The target was the E3 ubiquitin-protein ligase RNF180-like from Proctotrupomorpha, possibly a single domain of it.

Target sequence: MPAKITEIKCKRCRNLLFTEEVSPSLTAHGQVIGAGARNTKCNSDVQEDCLYLAEDNMPDWIHEVVDRENWIRGKLYCPLCHARIGSFDFVSPKKCNCGEYVPPPIRITYSKVDTPHR

Starting nanobody, numbered sequentially along the chain: DVQLVESGGGLVQPGGSLRLSCAASGFTFSRYDLGWFRQAPGKEREFIGTIERSGGGTWYAVSEKGRFTISRDNSKNTLYLQMNSLRPEDTAVYYCARHPSSYDADDKPYWGQGTLVTVSS

The predicted pose of the binder on its target:
């Protein structure tokens, strides 16, 4: 059976931003979205309007942006149409309201992309 | 080598029409989504629209809806932009672009050299 490739595309121009095979989409608690996570003790302040990427698997084009910003913080734009799609912050990340987790450093706004998770 | 060569630009009066072409080579044209962009002097490059590979459809920037039509002819490896009701603010260099594809390792967009459209009263 061929493996399913899940594509995350820019909502404005349909540019391919990443695939989940290479760069898994994560919750604010660092869990792969759709993997049956059972952490029900965190209050509802998990940001449902974003998905997250880990630094270990970030798409190459995001890595290039992060390098240019010296791994501090910045905005992410679609490489093709320049629509704002997210942000990153390696130095002052906001903790989850539960106080136990720091979300992964790369944040992609659901309303700016086409994804099967929304 | 991937090549995209735009043509068909020129001087046109306001209210006129113009059809741009983008000749593609160096890749399997039918496997890629393609787009049109433009850049006016002193401005950032602006998205016009995207046409997906076979069966996908077209998407347009809200500001261009209704005046511009994107099409492709896979037998000629050519992308088209039909522009109608042209205005002086449409004056720009027009670029075609090839989107990256999940079917190969090439994860960057490719751009043509551009063709100049001047709309002058």
């Amino acid at each position: 059976m061929p493996a399913k490739i899940t594509e995350i595309k820019c909502k404005r121009c349909r540019n391919l931003l990443f695939t989940e095979e290479v760069s898994p989409s994560l919750t604010a608690h660092g869990q792969v979205i759709g993997a049956g996570a059972r952490n029900t003790k965190c209050n509802s302040d998990v940001q449902e309007d974003c998905l997250y990427l880990a630094e270990d698997n970030m798409p190459d084009w995001i890595h290039e942006v992060v390098d240019r910003e010296n791994w501090i913080r910045g905005k992410l734009y679609c490489p093709l149409c320049h629509a704002r799609i997210g942000s990153f912050d390696f130095v002052s990340p906001k903790k989850c309201n539960c106080g136990e987790y720091v979300p992964p450093p790369i944040r992609i706004t659901y309303s700016k992309v086409d994804t099967p998770h929304r | 080598d991937v090549q995209l060569v735009e043509s068909g630009g020129g001087l046109v009066q306001p209210g006129g029409s113009l059809r741009l072409s983008c000749a593609a080579s160096g890749f399997t044209f039918s496997r890629y989504d393609l787009g049109w962009f433009r850049q006016a002097p002193g401005k950032e490059r602006e998205f016009i629209g995207t046409i997906e590979r076979s069966g996908g459809g077209t998407w347009y920037a809200v500001s261009e809806k209704g005046r511009f039509t994107i099409s492709r002819d896979n037998s000629k490896n050519t992308l088209y932009l039909q522009m109608n009701s042209l205005r002086p603010e449409d004056t720009a260099v027009y670029y075609c672009a090839r989107h990256p594809s999940s079917y190969d390792a090439d994860d960057k967009p490719y751009w043509g050299q551009g063709t100049l459209v001047t709309v002058s009263s």

All structures and effects on binding were predicted by computation, and none was measured.

## Trial 1: T50L and S101V

In the binder, Thr50 of CDR2 formed a hydrogen bond to the backbone of target Cys13, while Ser101 of CDR3 grazed target Leu16. Together, T50L and S101V were predicted to be severely damaging, so the starting design remained the template, the best design so far. The variant could not be placed reliably on the target. Loss of the threonine hydroxyl was a plausible cause, although the two replacements were not tested separately.

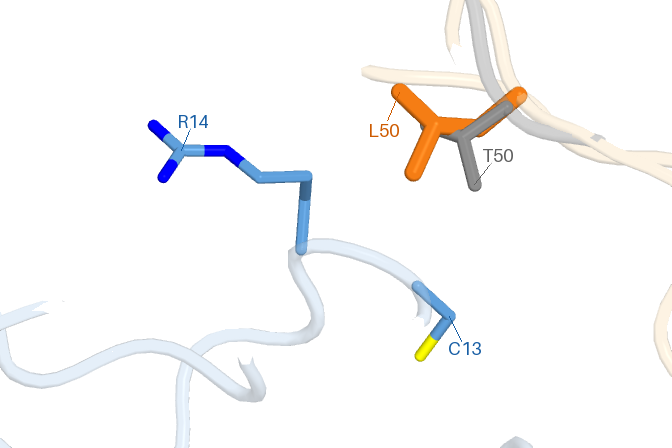
T50L overlaid on the template pose near target Cys13 and Arg14, with the old side chain gray, the new one orange and target residues blue. In every panel, a dashed line is a polar contact in that particular model; some don't hold up in repeat predictions, and the text doesn't count them.

## Trial 2: S102N

S102N lengthened a CDR3 serine that lay against target Glu7 and formed a hydrogen bond with it. The variant scored far below the template, and its binding mode was left uncertain. Asparagine can also donate hydrogen bonds, which suggested that the small size or exact reach of serine mattered more than polarity alone.

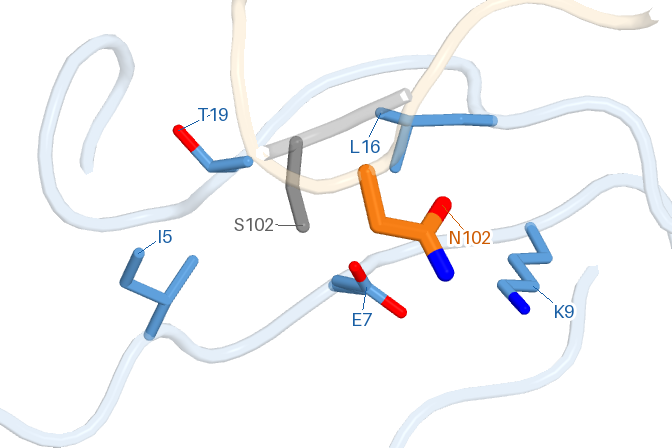
S102N overlaid on the template pose, with target Ile5, Glu7, Lys9, Leu16 and Thr19.

## Trial 3: T50W

T50W put an indole in place of the binder threonine bonded to the backbone of target Cys13. This replacement was predicted to be highly deleterious, and no dependable complex emerged. A short side chain that reaches the partner's backbone probably has little space around it, and tryptophan both added bulk and removed the hydroxyl.

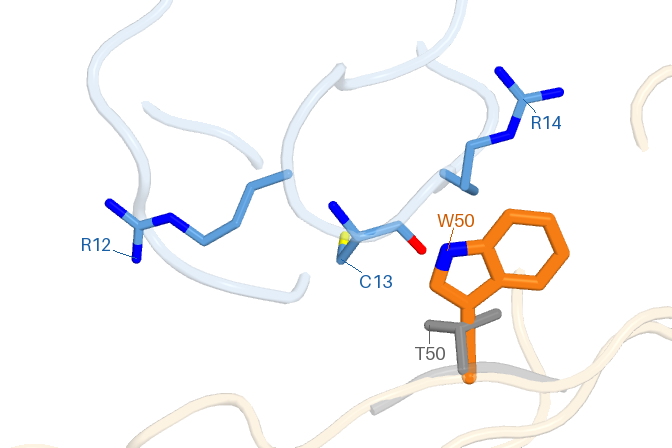
T50W overlaid on the template pose, beside target Arg12, Cys13 and Arg14.

## Trial 4: E52Q

Glu52 in CDR2 formed a salt bridge with target Arg14, and E52Q removed its charge while nearly preserving its shape. The change was predicted to be very harmful, leaving the binder without a well-defined position on the target. With so little else altered, the charge pairing was the likely requirement.

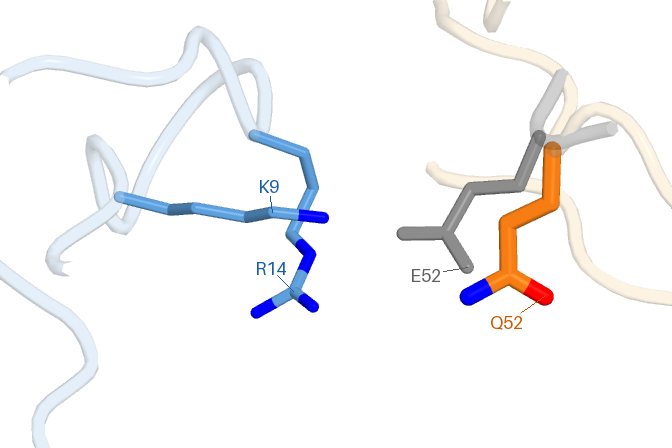
E52Q overlaid on the template pose, with target Lys9 and Arg14.

## Trial 5: A105P

A105P replaced a CDR3 alanine that had no lasting contact with the target. It was predicted to be advantageous and was adopted into the template. Pro105 only brushed target Val22, but binder Ser102 now rested on target Leu16, and binder Asp106 took the place of Asp107 near the like-charged target Asp60. Proline restricts the backbone, so the gain may have come from shaping the loop.

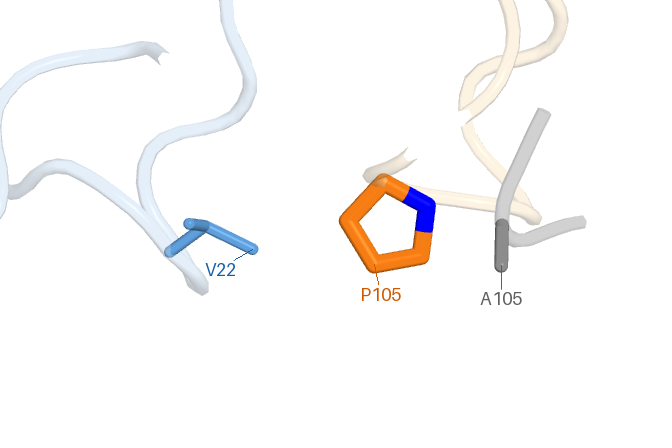
A105P near target Val22, with the two binders overlaid.

## Trial 6: Y103I

Y103I exchanged a CDR3 aromatic ring, which leaned on target Ile5, for a branched aliphatic side chain. The replacement was predicted to be neutral, and the template kept its tyrosine. Ile103 made no persistent contact, and binder Ser102 no longer rested on target Leu16. Apparently neither lost contact contributed much.

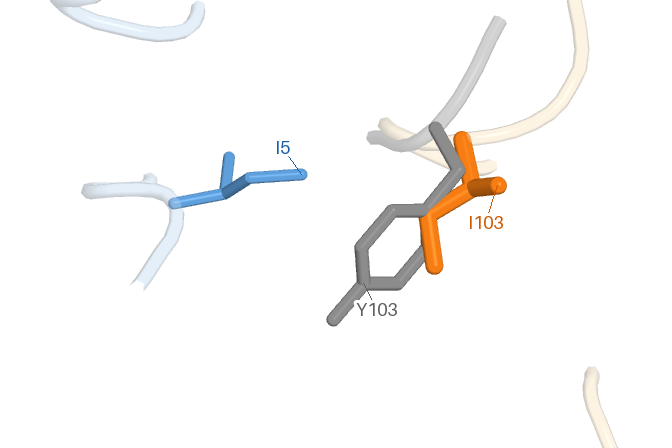
Y103I beside target Ile5.

## Trial 7: P100M

Pro100 in CDR3 made only glancing contact with target Asn15 and Leu16. The P100M variant scored above the template and succeeded it. Met100 formed a backbone hydrogen bond with target Asn15 and nestled against Asn15, Trp61 and Pro79, while binder Pro109 also reached Pro79. Binder Ser102 lost its packing against target Glu7 and Leu16, as did Tyr103 against Ile5. The fit of a long, flexible side chain against the tryptophan and proline rings probably outweighed these losses.

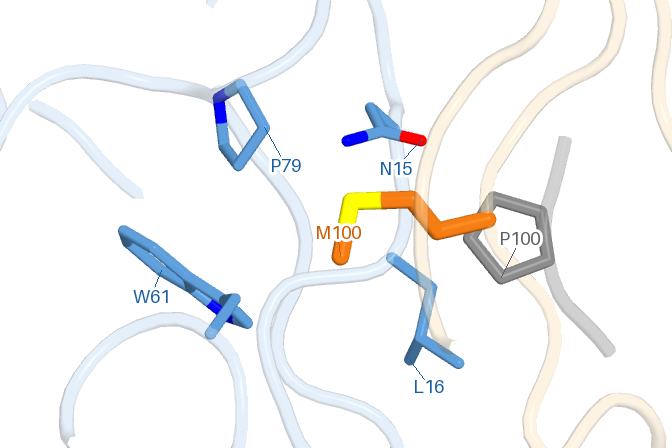
P100M among target Asn15, Leu16, Trp61 and Pro79.

## Trial 8: D106K and K108R

D106K and K108R altered two CDR3 residues, neither of which held a steady contact with the target. The pair was predicted to be beneficial, and both were carried forward. Lys106 lay against target Asp60, Arg108 formed a salt bridge with target Glu64, and binder His99 gained contact with target Arg14. A more positive loop plausibly complemented these acidic helical residues of the target, though the share of each replacement was unknown.

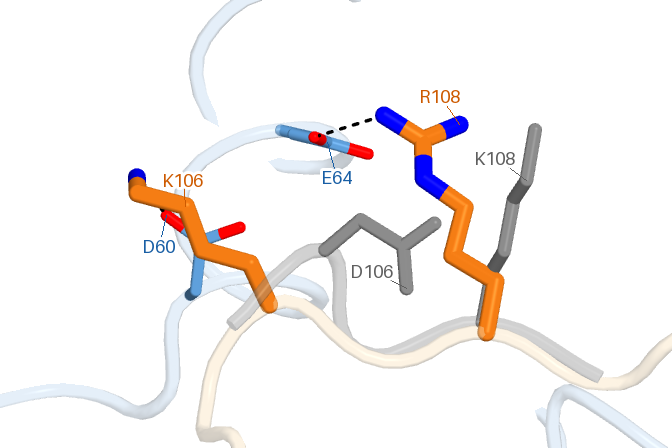
D106K and K108R with target Asp60 and Glu64.

## Trial 9: M100S and Y103G

M100S shortened the binder methionine that lay against target Asn15, Trp61 and Pro79, and Y103G removed a ring that by now had no stable target contact. The combination scored far below the template. Ser100 kept the backbone hydrogen bond to Asn15, but its packing was confined to target Leu16, and Gly103 made no lasting contact. Lost nonpolar contact, a loop loosened by glycine, or both could have been responsible.

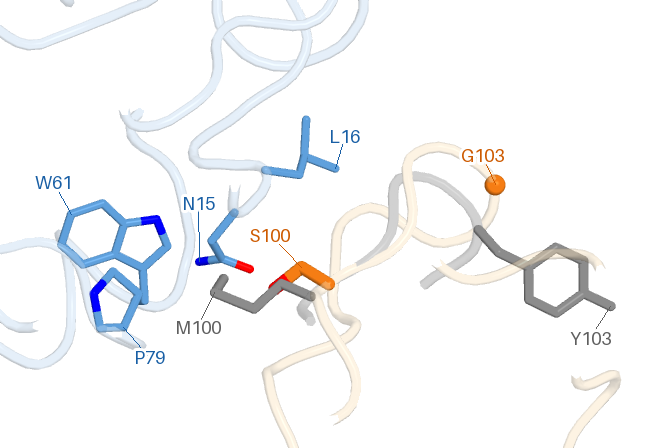
M100S and Y103G with target Asn15, Leu16, Trp61 and Pro79.

## Trial 10: M100P

M100P restored the original proline where binder Met100 engaged target Asn15, Trp61 and Pro79. The reversal was predicted to be harmful. Pro100 again merely skimmed Asn15 and Leu16, binder Pro109 left Pro79, and binder Trp59 lost a hydrogen bond to the backbone of target Arg12. Renewed packing by binder Ser102 and Tyr103, and a salt bridge from Glu52 to target Lys9, evidently did not compensate.

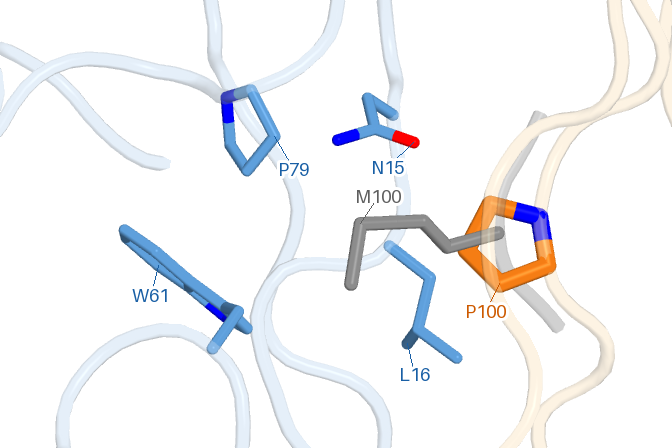
M100P with target Asn15, Leu16, Trp61 and Pro79.

## Trial 11: D33Y and T50V

D33Y replaced the CDR1 aspartate that formed a salt bridge with target Lys9, while T50V put a methyl in place of the hydroxyl bonded to the backbone of target Cys13. Jointly they were predicted to be strongly deleterious. Tyr33 formed a hydrogen bond with Lys9, and Val50 scarcely met Cys13 and Arg14. Binder His99 bonded to the Cys13 backbone but left Arg14, and binder Arg53 lost a salt bridge to target Glu7 along with its proximity to Lys9. The weakened polar network was a likely cause, with neither replacement singled out.

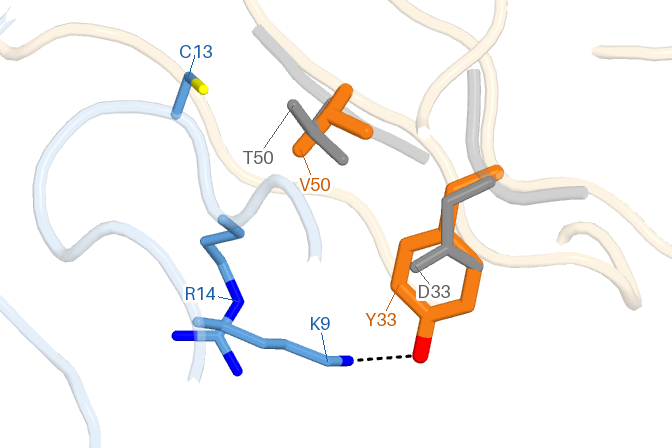
D33Y and T50V with target Lys9, Cys13 and Arg14.

## Trial 12: S101F and P105N

Binder Ser101 and Pro105 lightly touched target Leu16 and Asp60, respectively. With S101F and P105N, the design scored far below the template. Phe101 still only grazed Leu16, Asn105 brushed target Val22 and Asp60, and binder Tyr103 regained target Ile5. These contacts did not explain the loss, which may have reflected altered loop flexibility.

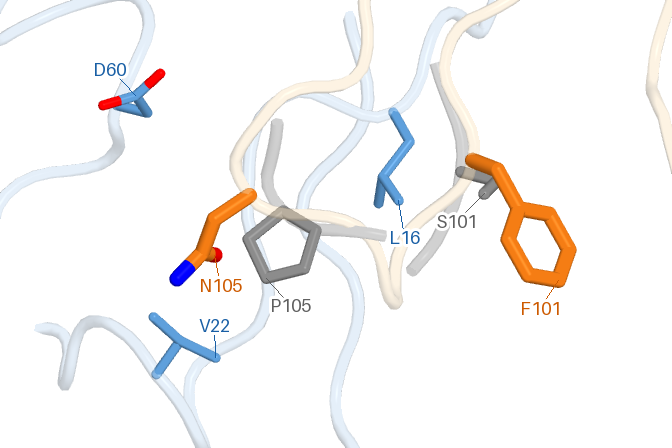
S101F and P105N with target Leu16, Val22 and Asp60.

## Trial 13: M100L

M100L introduced a branched side chain of similar size where the binder's methionine met target Asn15, Trp61 and Pro79. It was predicted to be severely damaging. Leu100 retained the backbone hydrogen bond but packed against target Leu16 instead, and binder Arg108 lost its salt bridge with target Glu64. Hydrophobicity alone thus seemed insufficient without the reach and shape of methionine.

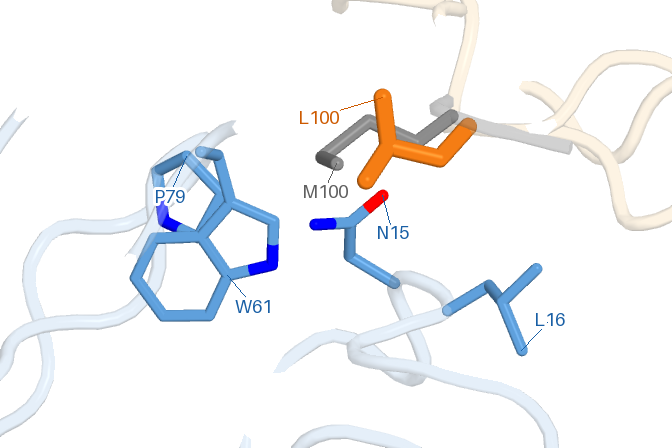
M100L among target Asn15, Leu16, Trp61 and Pro79.

## Trial 14: R53S and R108W

R53S and R108W removed two binder arginines. Arg53 in CDR2 paired with target Glu7 while lying near the like-charged Lys9, and Arg108 paired with target Glu64. The double replacement was predicted to be very harmful, and no trustworthy arrangement of the complex was found. Giving up both salt bridges probably cost more than any relief of repulsion, although the bulk of tryptophan may also have interfered.

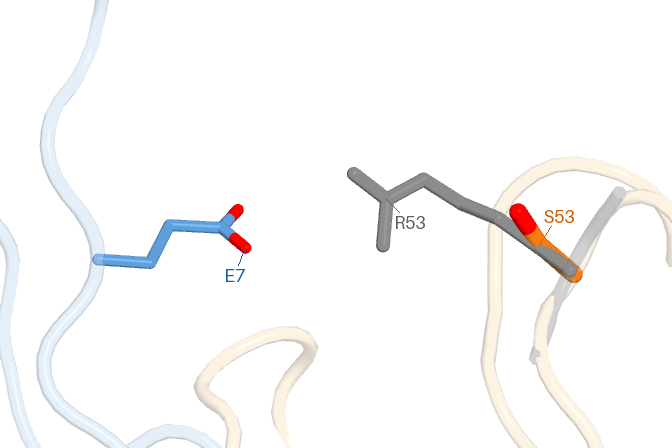
R53S overlaid on the template pose, beside target Glu7.

## Trial 15: M100S

M100S, now made alone, again trimmed the binder side chain resting on target Asn15, Trp61 and Pro79. The variant scored far below the template. Ser100 preserved only the backbone hydrogen bond to Asn15, so that bond was apparently not enough without the packing. Proline had also lacked this packing yet cost less, perhaps because its rigidity supported the loop.

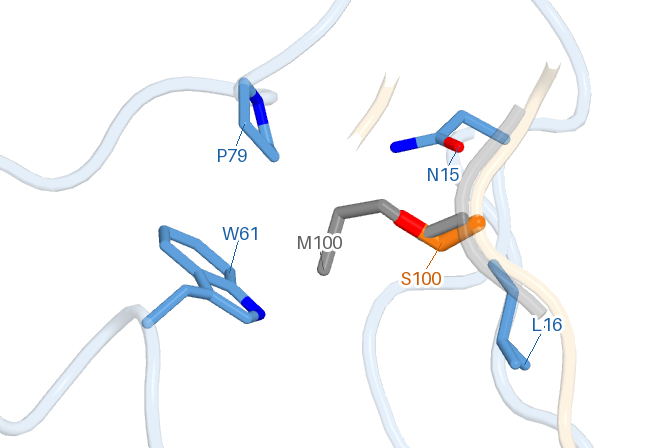
M100S with target Asn15, Leu16, Trp61 and Pro79.

## Trial 16: G57D

G57D added an acidic side chain at a CDR2 position with no sustained target contact. It was predicted to be tolerated but brought no clear gain, and the template was unchanged. Asp57 likewise stayed clear of the target, which probably explained the indifference, although binder His99 lost its contact with target Arg14.

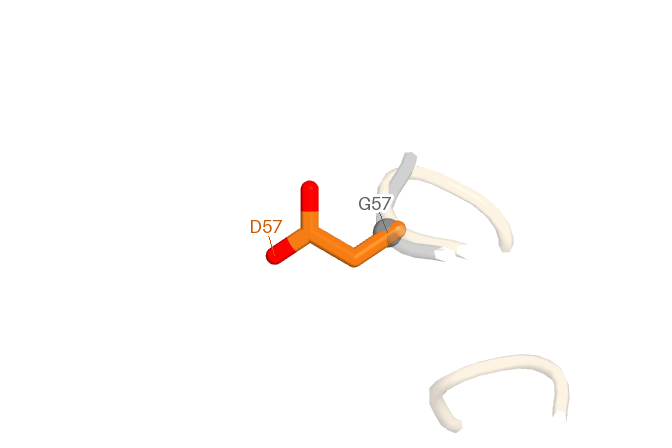
G57D, with no target residue near enough to be drawn.

## Trial 17: M100Y and K106Y

M100Y and K106Y placed tyrosines at two CDR3 sites, where methionine touched target Asn15, Trp61 and Pro79 and lysine touched target Asp60. The pair was predicted to be highly deleterious. Tyr100 kept the backbone hydrogen bond and lay against target Leu16, Trp61 and Pro79, and Tyr106 stayed on Asp60, but binder Pro109 lost Pro79. A rigid ring may have fitted poorly at position 100, or the positive charge at 106 may have been missed.

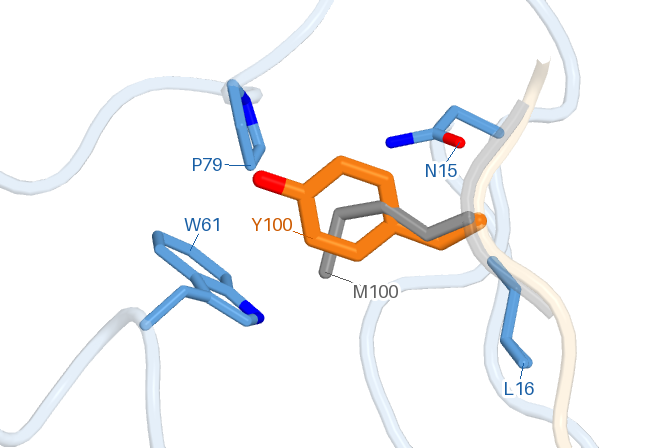
M100Y among target Asn15, Leu16, Trp61 and Pro79.

## The final design

The best design was the template established in trial 8, which carried P100M, A105P, D106K and K108R, all in CDR3. It scored far above the starting nanobody, and its interface was predicted with confidence.

Final sequence: DVQLVESGGGLVQPGGSLRLSCAASGFTFSRYDLGWFRQAPGKEREFIGTIERSGGGTWYAVSEKGRFTISRDNSKNTLYLQMNSLRPEDTAVYYCARHMSSYDPKDRPYWGQGTLVTVSS

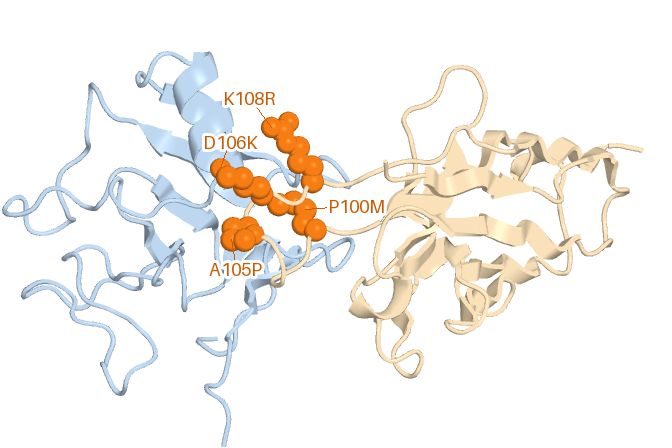
The whole final complex, with the target pale blue, the binder pale orange and the side chains that differ from the start as orange spheres.

## What the predictions favored

Around target Glu7, Lys9, Cys13 and Arg14, the predictions favored closely matched polar groups on the binder: a negative charge at 52, threonine at 50 and serine at 102. Binder Asp33 and Arg53 supplied further salt bridges, but were changed only alongside other residues. Binder Phe37, Phe47, Trp59, His99, Pro109 and Trp111 covered the target loops around Cys13 and Leu80 and were never varied.

In CDR3, the preferred features were a long, unbranched methionine at 100 reaching target Trp61 and Pro79, a proline at 105, and the basic pair Lys106 and Arg108 facing target Asp60 and Glu64. Binder positions 57 and 103 each tolerated a replacement. The predictions argued against bulky or nonpolar residues at 50, neutralizing Glu52, enlarging Ser102 and shortening or branching the side chain at 100, even through replacements as conservative as E52Q and M100L.